# Editing a minibinder against a Cloeon dipterum PARP catalytic domain-containing protein

The starting design is a 73-residue minibinder that lays two helices against a PARP catalytic domain-containing protein from Cloeon dipterum, whose sequence here may represent a single domain. All structures and binding effects described below are computed predictions, not measurements.

Target: MASSLASSSASTAGAAADNQKYGWYDGFRLTEVPQNGARFAYVKCKVADSFHIKKVFKIDNNKTWAGYKQVRERIFRECGKQWVCEKRLFLCTPDAKTVAETGFTAAMGSGIVFSVLPNQCAGFSRQGGAGSDAYALLCRVAVGHQGRHSQDSGTQVRVMNDQQAYPRYLIIY

Starting design: SEREERIDALRRRLEASFIRTRNYFQRRIAEAAKRASSPEGAAALASVKRSAQRALDRFVDLFDEFDRRYLGQ

Co-folded model of the target and the binder:
Amino acid sequence: MASSLASSSASTAGAAADNQKYGWYDGFRLTEVPQNGARFAYVKCKVADSFHIKKVFKIDNNKTWAGYKQVRERIFRECGKQWVCEKRLFLCTPDAKTVAETGFTAAMGSGIVFSVLPNQCAGFSRQGGAGSDAYALLCRVAVGHQGRHSQDSGTQVRVMNDQQAYPRYLIIY
Amino acid sequence: SEREERIDALRRRLEASFIRTRNYFQRRIAEAAKRASSPEGAAALASVKRSAQRALDRFVDLFDEFDRRYLGQ
Repeated sequence: MASSLASSSASTAGAAADNQKYGWYDGFRLTEVPQNGARFAYVKCKVADSFHIKKVFKIDNNKTWAGYKQVRERIFRECGKQWVCEKRLFLCTPDAKTVAETGFTAAMGSGIVFSVLPNQCAGFSRQGGAGSDAYALLCRVAVGHQGRHSQDSGTQVRVMNDQQAYPRYLIIY
Repeated sequence: SEREERIDALRRRLEASFIRTRNYFQRRIAEAAKRASSPEGAAALASVKRSAQRALDRFVDLFDEFDRRYLGQ
């Protein structure tokens, strides 16, 4: 098994996994977040009591990140220093894996709506019976100035640009 | 290599710092929750939870910057 490096999250996996960029394809990679690690604890804190987490993957997508950086930089410039605002928001969708790979697509120009609290969107993603997998994305969202770059209702945030958010964690619940 | 060892040491320090910060806020949230039956106590609990989320977001930003700088992401 000469290629065991590609599939291995074995006993030495922590340091070796980080150094070998597991499963890179066209600038895209999912990396499982260890349940005893700091990133898992972070996601658990954000999710709170909304649902039980089965797994967390860190999303690395060079194309989506490049687009997000450009849009975020433009929004930061338009807002000035004191209005630099980036939030961490949830999108629960059965399409979460596709979004992780290809980015967001706002249907018919209506924008993309994120939930501030995951319990407000958790039911939208499950398509099978009880116990089947459901999916959420914890995203970085460049919200900028309310009314100009985003619309914030208190429980949801709408942005109009497909590149105004970056899906950072894929959560299976 | 020595560089890889230094990078791993820095990562471990960041993770330890995150864990200490999470534990600190878990204690503060638990303490605030004991008083949450009053409107003032509930507001204090909400405020501590918001502070915790902001602090943890900052640490994850540091992890993201670390990954981009040293892991090519």

On binder helix 1, Glu15, Phe18 and Arg22 rest along a target helix bearing Ala38, Ala41, Tyr42 and Cys45. Helix 2 meets the same target helix through Leu56, Val60 and Phe63, while its Asp57, Asp61, Asp64 and Asp67 form salt bridges with the target's lysines and arginines.

(1) The first variant combines Leu56→Tyr and Gln73→Ser. Leu56 lies against target Tyr42 and Cys45, and Gln73, in the terminal loop, touches target Asp60. Where these edits are made, predicted affinity climbs. Tyr56 keeps the same partners, Ser73 has no stable contact, and binder Arg22 leaves target Ala41. An aromatic ring may cover the target helix better, but neither edit can be credited alone. Both enter the running best.

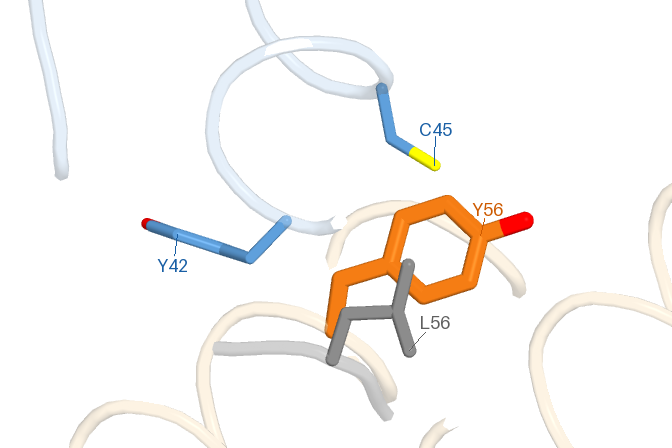
Leu56→Tyr beside target Tyr42 and Cys45, with the old side chain gray, the new one orange and target residues blue. The close-ups each come from a single predicted structure, whose polar contacts are dashed; the discussion ignores those that don't recur across predictions.

(2) Arg68→Ile changes a helix 2 residue that leans on target Trp65. The result is poorer predicted binding, and the edit is dropped. Ile68 still meets that tryptophan, and binder Asp64 gains packing against target Arg168, so the contacts do not explain the decline.

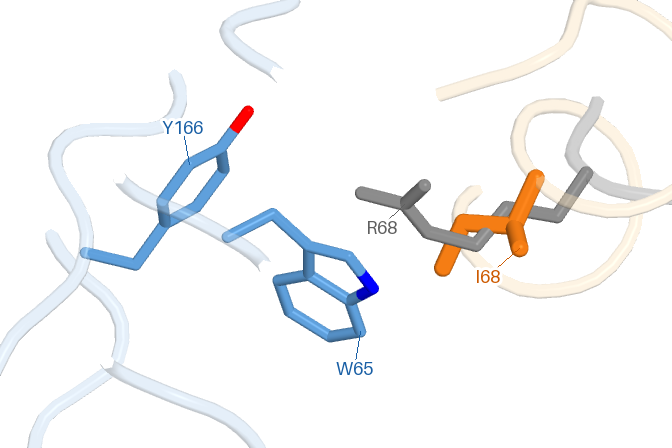
Arg68→Ile with target Trp65 and Tyr166.

(3) Phe18→Val and Arg22→Trp alter helix 1, where Phe18 contacts target Ala41 and Tyr42, and Arg22 contacts target Cys45. This variant shows a large loss of predicted affinity and is discarded. It cannot be placed reliably on the target. Valine may leave a gap, or tryptophan may crowd the surface; the two effects are not separated.

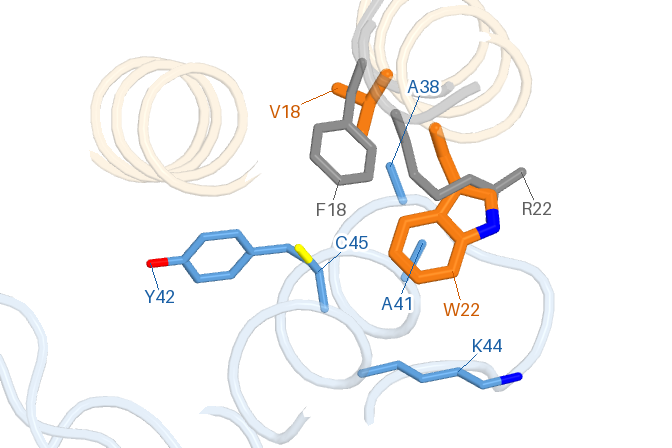
Phe18→Val and Arg22→Trp with target Ala38, Ala41, Tyr42, Lys44 and Cys45.

(4) Arg11→Asp reverses a helix 1 charge that sits near the similarly positive target Arg39. With this edit, the modelled complex seems more loosely bound, so Arg11 stays. Asp11 forms a salt bridge with target Arg39, and binder Asp64 adds one with target Arg88. Both look favorable, which leaves the outcome unexplained.

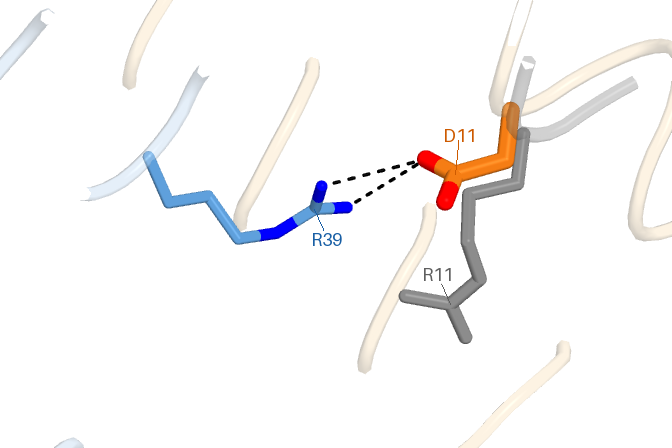
Arg11→Asp beside target Arg39.

(5) Val60→Tyr and Asp67→Gln both fall on helix 2. Val60 touches target Tyr42 and Tyr169, while Asp67 pairs with target Arg39, Lys58 and Arg168. Under these edits, computed affinity goes down, and neither is kept. Tyr60 additionally reaches target Arg88 and Arg168, but Gln67 retains only a hydrogen bond to target Arg39, which binder Phe63 no longer touches. Losing the salt bridges plausibly outweighs the added packing, although tyrosine's bulk may also contribute.

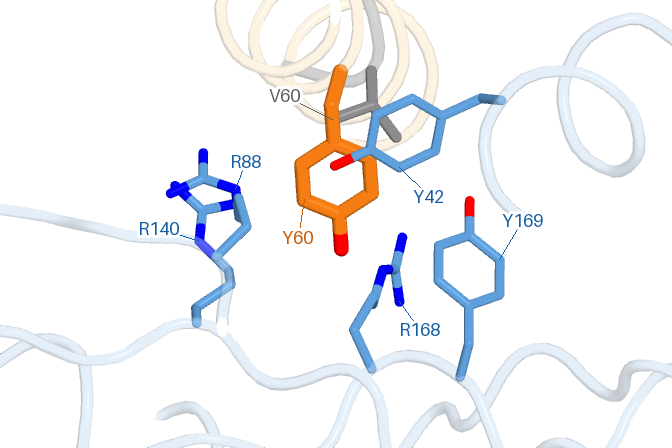
Val60→Tyr among target Tyr42, Arg88, Arg140, Arg168 and Tyr169.

(6) Arg13→Leu accompanies Asp64→Asn. Arg13, on helix 1, has no lasting target contact, whereas Asp64, on helix 2, forms salt bridges with target Arg140 and Arg168. Where both edits are made, predicted affinity falls steeply, and the running best stands. No dependable binding arrangement emerges. Asparagine has roughly the shape of aspartate without its charge, making lost electrostatic attraction the likelier cause, though the edit is not isolated.

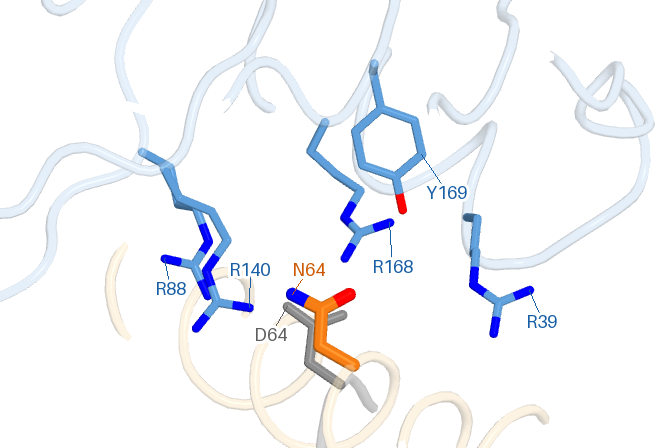
Asp64→Asn among target Arg39, Arg88, Arg140, Arg168 and Tyr169.

(7) Arg11→Trp and Tyr56→Phe replace the arginine near target Arg39 and the tyrosine resting on target Tyr42 and Cys45. The net effect is much poorer predicted binding, and both are set aside. The binder's position becomes uncertain. The bulky tryptophan or the missing hydroxyl could be responsible, although the starting design forms an interface with Leu56, which also lacks a hydroxyl.

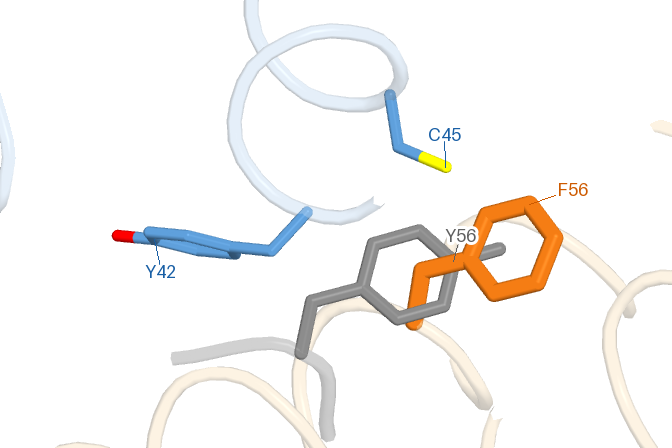
Tyr56→Phe beside target Tyr42 and Cys45.

(8) Tyr56→Lys and Arg68→Leu change the binder's contacts with target Tyr42 and Cys45 and with target Trp65, respectively. The variant gives a large predicted affinity loss and is not retained. The binder sits differently: Lys56 finds no consistent partner, while Leu68 makes a backbone hydrogen bond to target Trp65 and packs against it and target Arg140, Tyr166 and Arg168. A flexible, charged lysine probably suits the largely nonpolar patch poorly, but either edit could drive the shift.

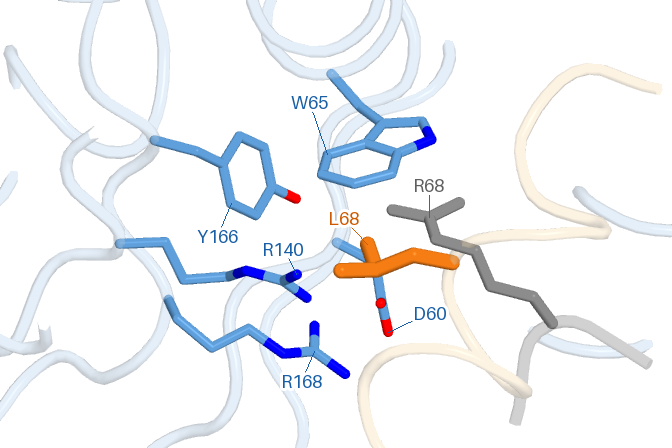
Arg68→Leu with target Asp60, Trp65, Arg140, Tyr166 and Arg168.

(9) Tyr56→Met is paired with Asp64→Asn, replacing the ring against target Tyr42 and Cys45 and the carboxylate facing target Arg140 and Arg168. With these edits, the modelled complex seems far more loosely bound, and neither carries forward. There is no trustworthy placement from which to read contacts. The edit shared with variant 6 points toward the lost charge, without clearing methionine.

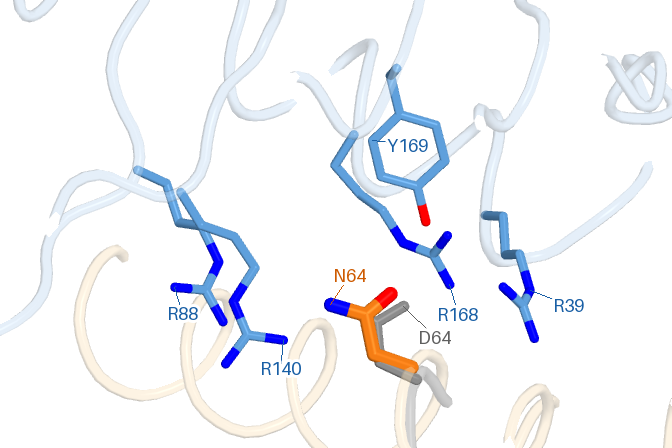
Asp64→Asn, laid onto the earlier design's pose, with target Arg39, Arg88, Arg140 and Arg168.

(10) Asp64→Trp, made alone, replaces the acid that bridges target Arg140 and Arg168. Under this edit, expected affinity goes down sharply, so Asp64 remains. The variant has no well-defined bound position. This isolates position 64 as sensitive, probably through lost charge, added bulk or both.

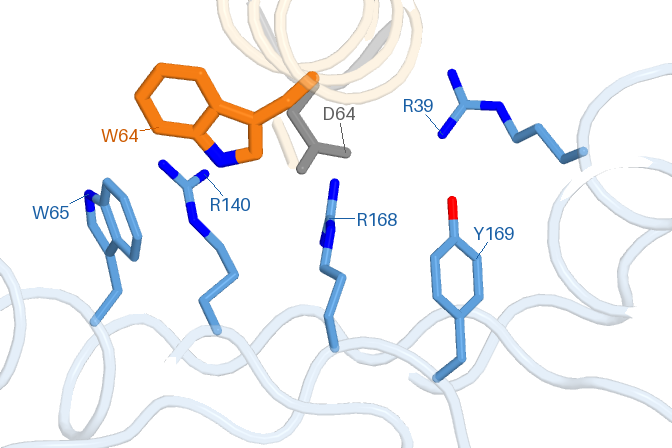
Asp64→Trp, superimposed on the earlier design's pose, with target Arg39, Trp65, Arg140 and Arg168.

(11) Asp57→Tyr comes with Asp64→Ser. Asp57 hydrogen-bonds to target Tyr42, pairs with target Lys46 and touches target Arg88; Asp64 engages target Arg140 and Arg168. Where these edits are made, predicted affinity drops a long way, and both are rejected. No reliable pose results. Removing acids from this basic surface is a likely cause, but the share due to Asp57 is unknown, since the other variants lacking Asp64 fare similarly.

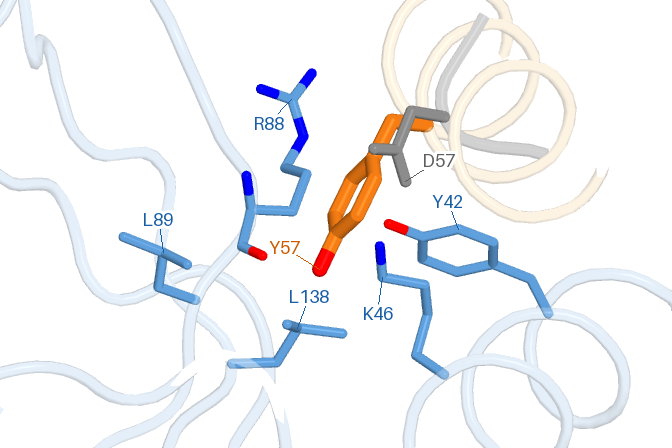
Asp57→Tyr, overlaid on the earlier design's pose, with target Tyr42, Lys46 and Arg88.

(12) Glu15→Ile changes a helix 1 residue lying against target Ala38. The outcome is weaker predicted binding, and Glu15 is retained. Ile15 touches the same alanine; elsewhere, binder Phe63 loses target Arg39 and binder Asp64 gains a salt bridge with target Arg88. The lost packing, or less negative charge near a basic surface, may account for the decline.

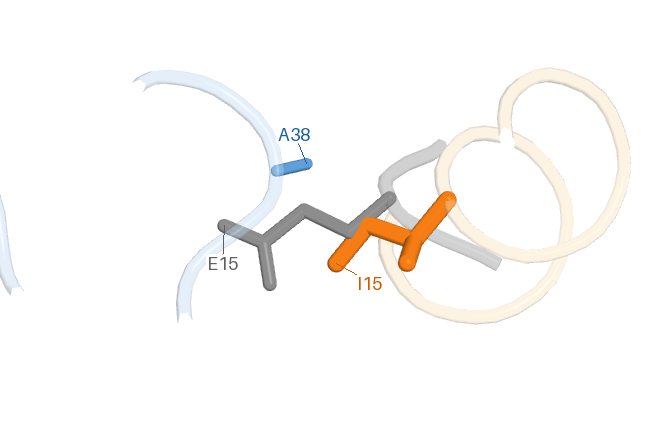
Glu15→Ile beside target Ala38.

(13) Asp61→Asn neutralizes a helix 2 residue that forms a salt bridge with target Arg88 and also lies near target Glu86. This variant yields a predicted affinity gain and becomes the running best. Asn61 hydrogen-bonds to target Arg88, which now also pairs with binder Asp64. The amide probably relieves repulsion from the glutamate while preserving a polar link to the arginine.

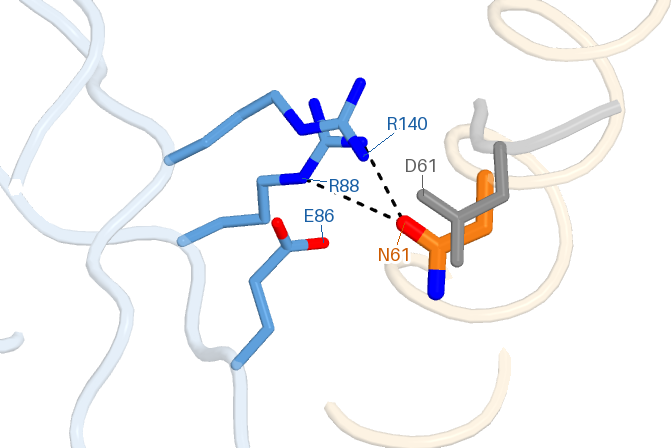
Asp61→Asn with target Glu86, Arg88 and Arg140.

(14) Ile19→Phe replaces a helix 1 side chain that touches target Ala38. With this edit, the modelled complex seems more tightly bound, and Phe19 joins the running best. The ring covers target Ala41 as well as Ala38. These small alanines likely leave a shallow nonpolar surface that a broad ring can fill better than isoleucine.

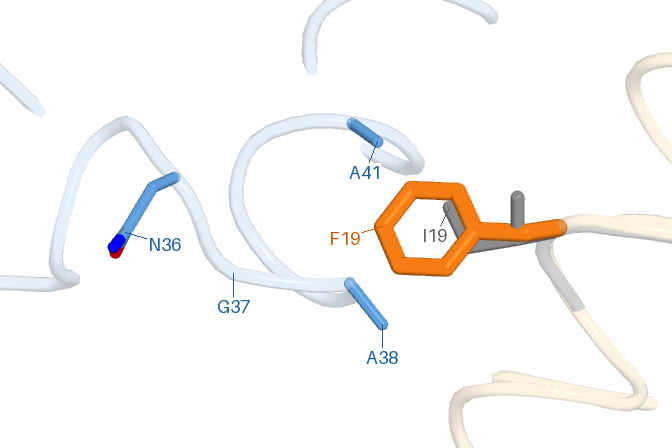
Ile19→Phe with target Asn36, Gly37, Ala38 and Ala41.

(15) Gln53→Asn and Val60→Gly shorten two helix 2 residues. Gln53 hydrogen-bonds to target Lys46 and the backbone of target Cys45, and Val60 sits against target Tyr42, Arg88 and Tyr169. Under these edits, computed affinity goes up, and both carry forward. Asn53 keeps the lysine bond, and the Gly60 backbone hydrogen-bonds to target Arg88. Binder Asp57 trades its hydrogen bond with target Tyr42 for one with the target Arg88 backbone. Binder Phe18 and Phe63 leave target Ala38, while binder Phe63 and Asp64 gain packing against target Tyr42 and Arg168, respectively. Glycine may let the helix settle closer despite its usual cost to helix stability, but neither edit is tested alone.

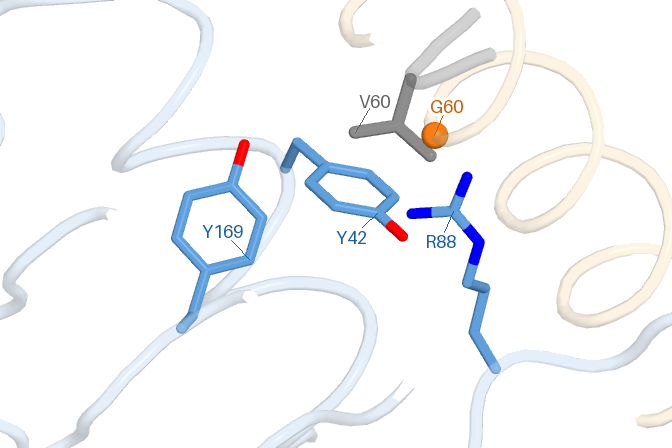
Val60→Gly with target Tyr42, Arg88 and Tyr169.

(16) Ser73→Tyr enlarges the terminal residue, which hydrogen-bonds to target Lys58 and, through its backbone, to target Arg168. Where this edit is made, predicted affinity is roughly preserved, and Ser73 stays. Tyr73 only grazes target Trp24, Arg29, Asp60 and Asn62, and binder Asp67 loses its salt bridge with target Arg168. A mobile chain end may contribute little either way.

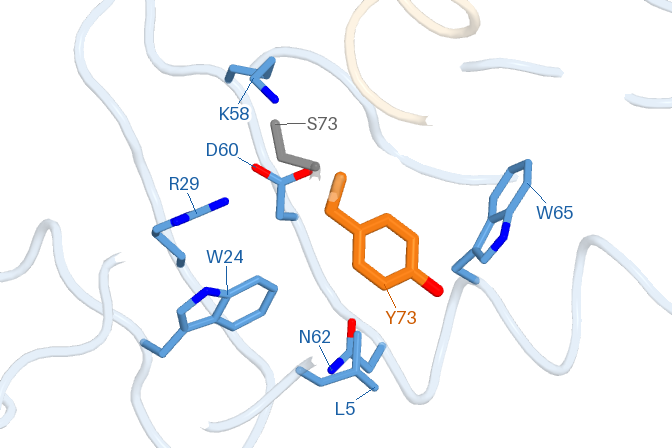
Ser73→Tyr with target Trp24, Arg29, Lys58, Asp60 and Asn62.

(17) Asn53→Phe and Ser73→Thr replace a residue hydrogen-bonded to target Lys46 and one linked to target Lys58 and Arg168. On balance, predicted binding is essentially unaffected, and the running best is unchanged. Phe53 rests against target Val116 and Leu117, while Thr73 keeps only the bond to target Lys58. New nonpolar packing may offset the lost hydrogen bonds.

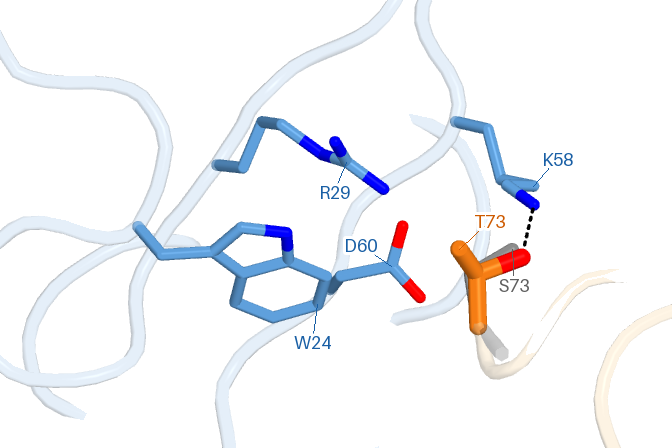
Ser73→Thr with target Trp24, Arg29, Lys58 and Asp60.

The best design overall is variant 15, which carries Ile19→Phe, Gln53→Asn, Leu56→Tyr, Val60→Gly, Asp61→Asn and Gln73→Ser. It is predicted to bind far better than the starting design, and its interface is modelled with confidence.

Final design: SEREERIDALRRRLEASFFRTRNYFQRRIAEAAKRASSPEGAAALASVKRSANRAYDRFGNLFDEFDRRYLGS

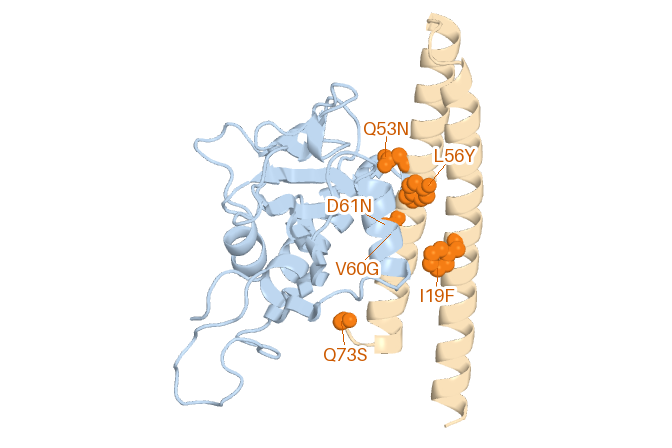
The whole final complex, with the target pale blue, the binder pale orange and side chains that differ from the start as orange spheres.

The predictions favor a binder that combines aromatic packing with well-placed acids. Binder Phe18, Phe19, Tyr56 and Phe63 cover the target helix from Ala38 to Lys46, with the clearest evidence for the ring at position 19. Binder Asp57, Asp64 and Asp67 engage target Arg39, Lys46, Lys58, Arg88, Arg140 and Arg168. Of these acids, Asp64 has the strongest support, since every variant lacking it is predicted to bind far more weakly. Binder position 61, near target Glu86, does better with a neutral amide. Glycine is favored at binder position 60, at least alongside Asn53, while positions 53 and 73 appear tolerant.

The predictions disfavor replacing binder Glu15 or Arg68 with isoleucine, or Arg11 with aspartate, even though that last edit adds a salt bridge. Paired edits suggest, less certainly, avoiding a smaller residue at binder position 18, bulky rings at 11, 22 or 60, substitutes for Tyr56, and neutral residues in place of Asp57 or Asp67.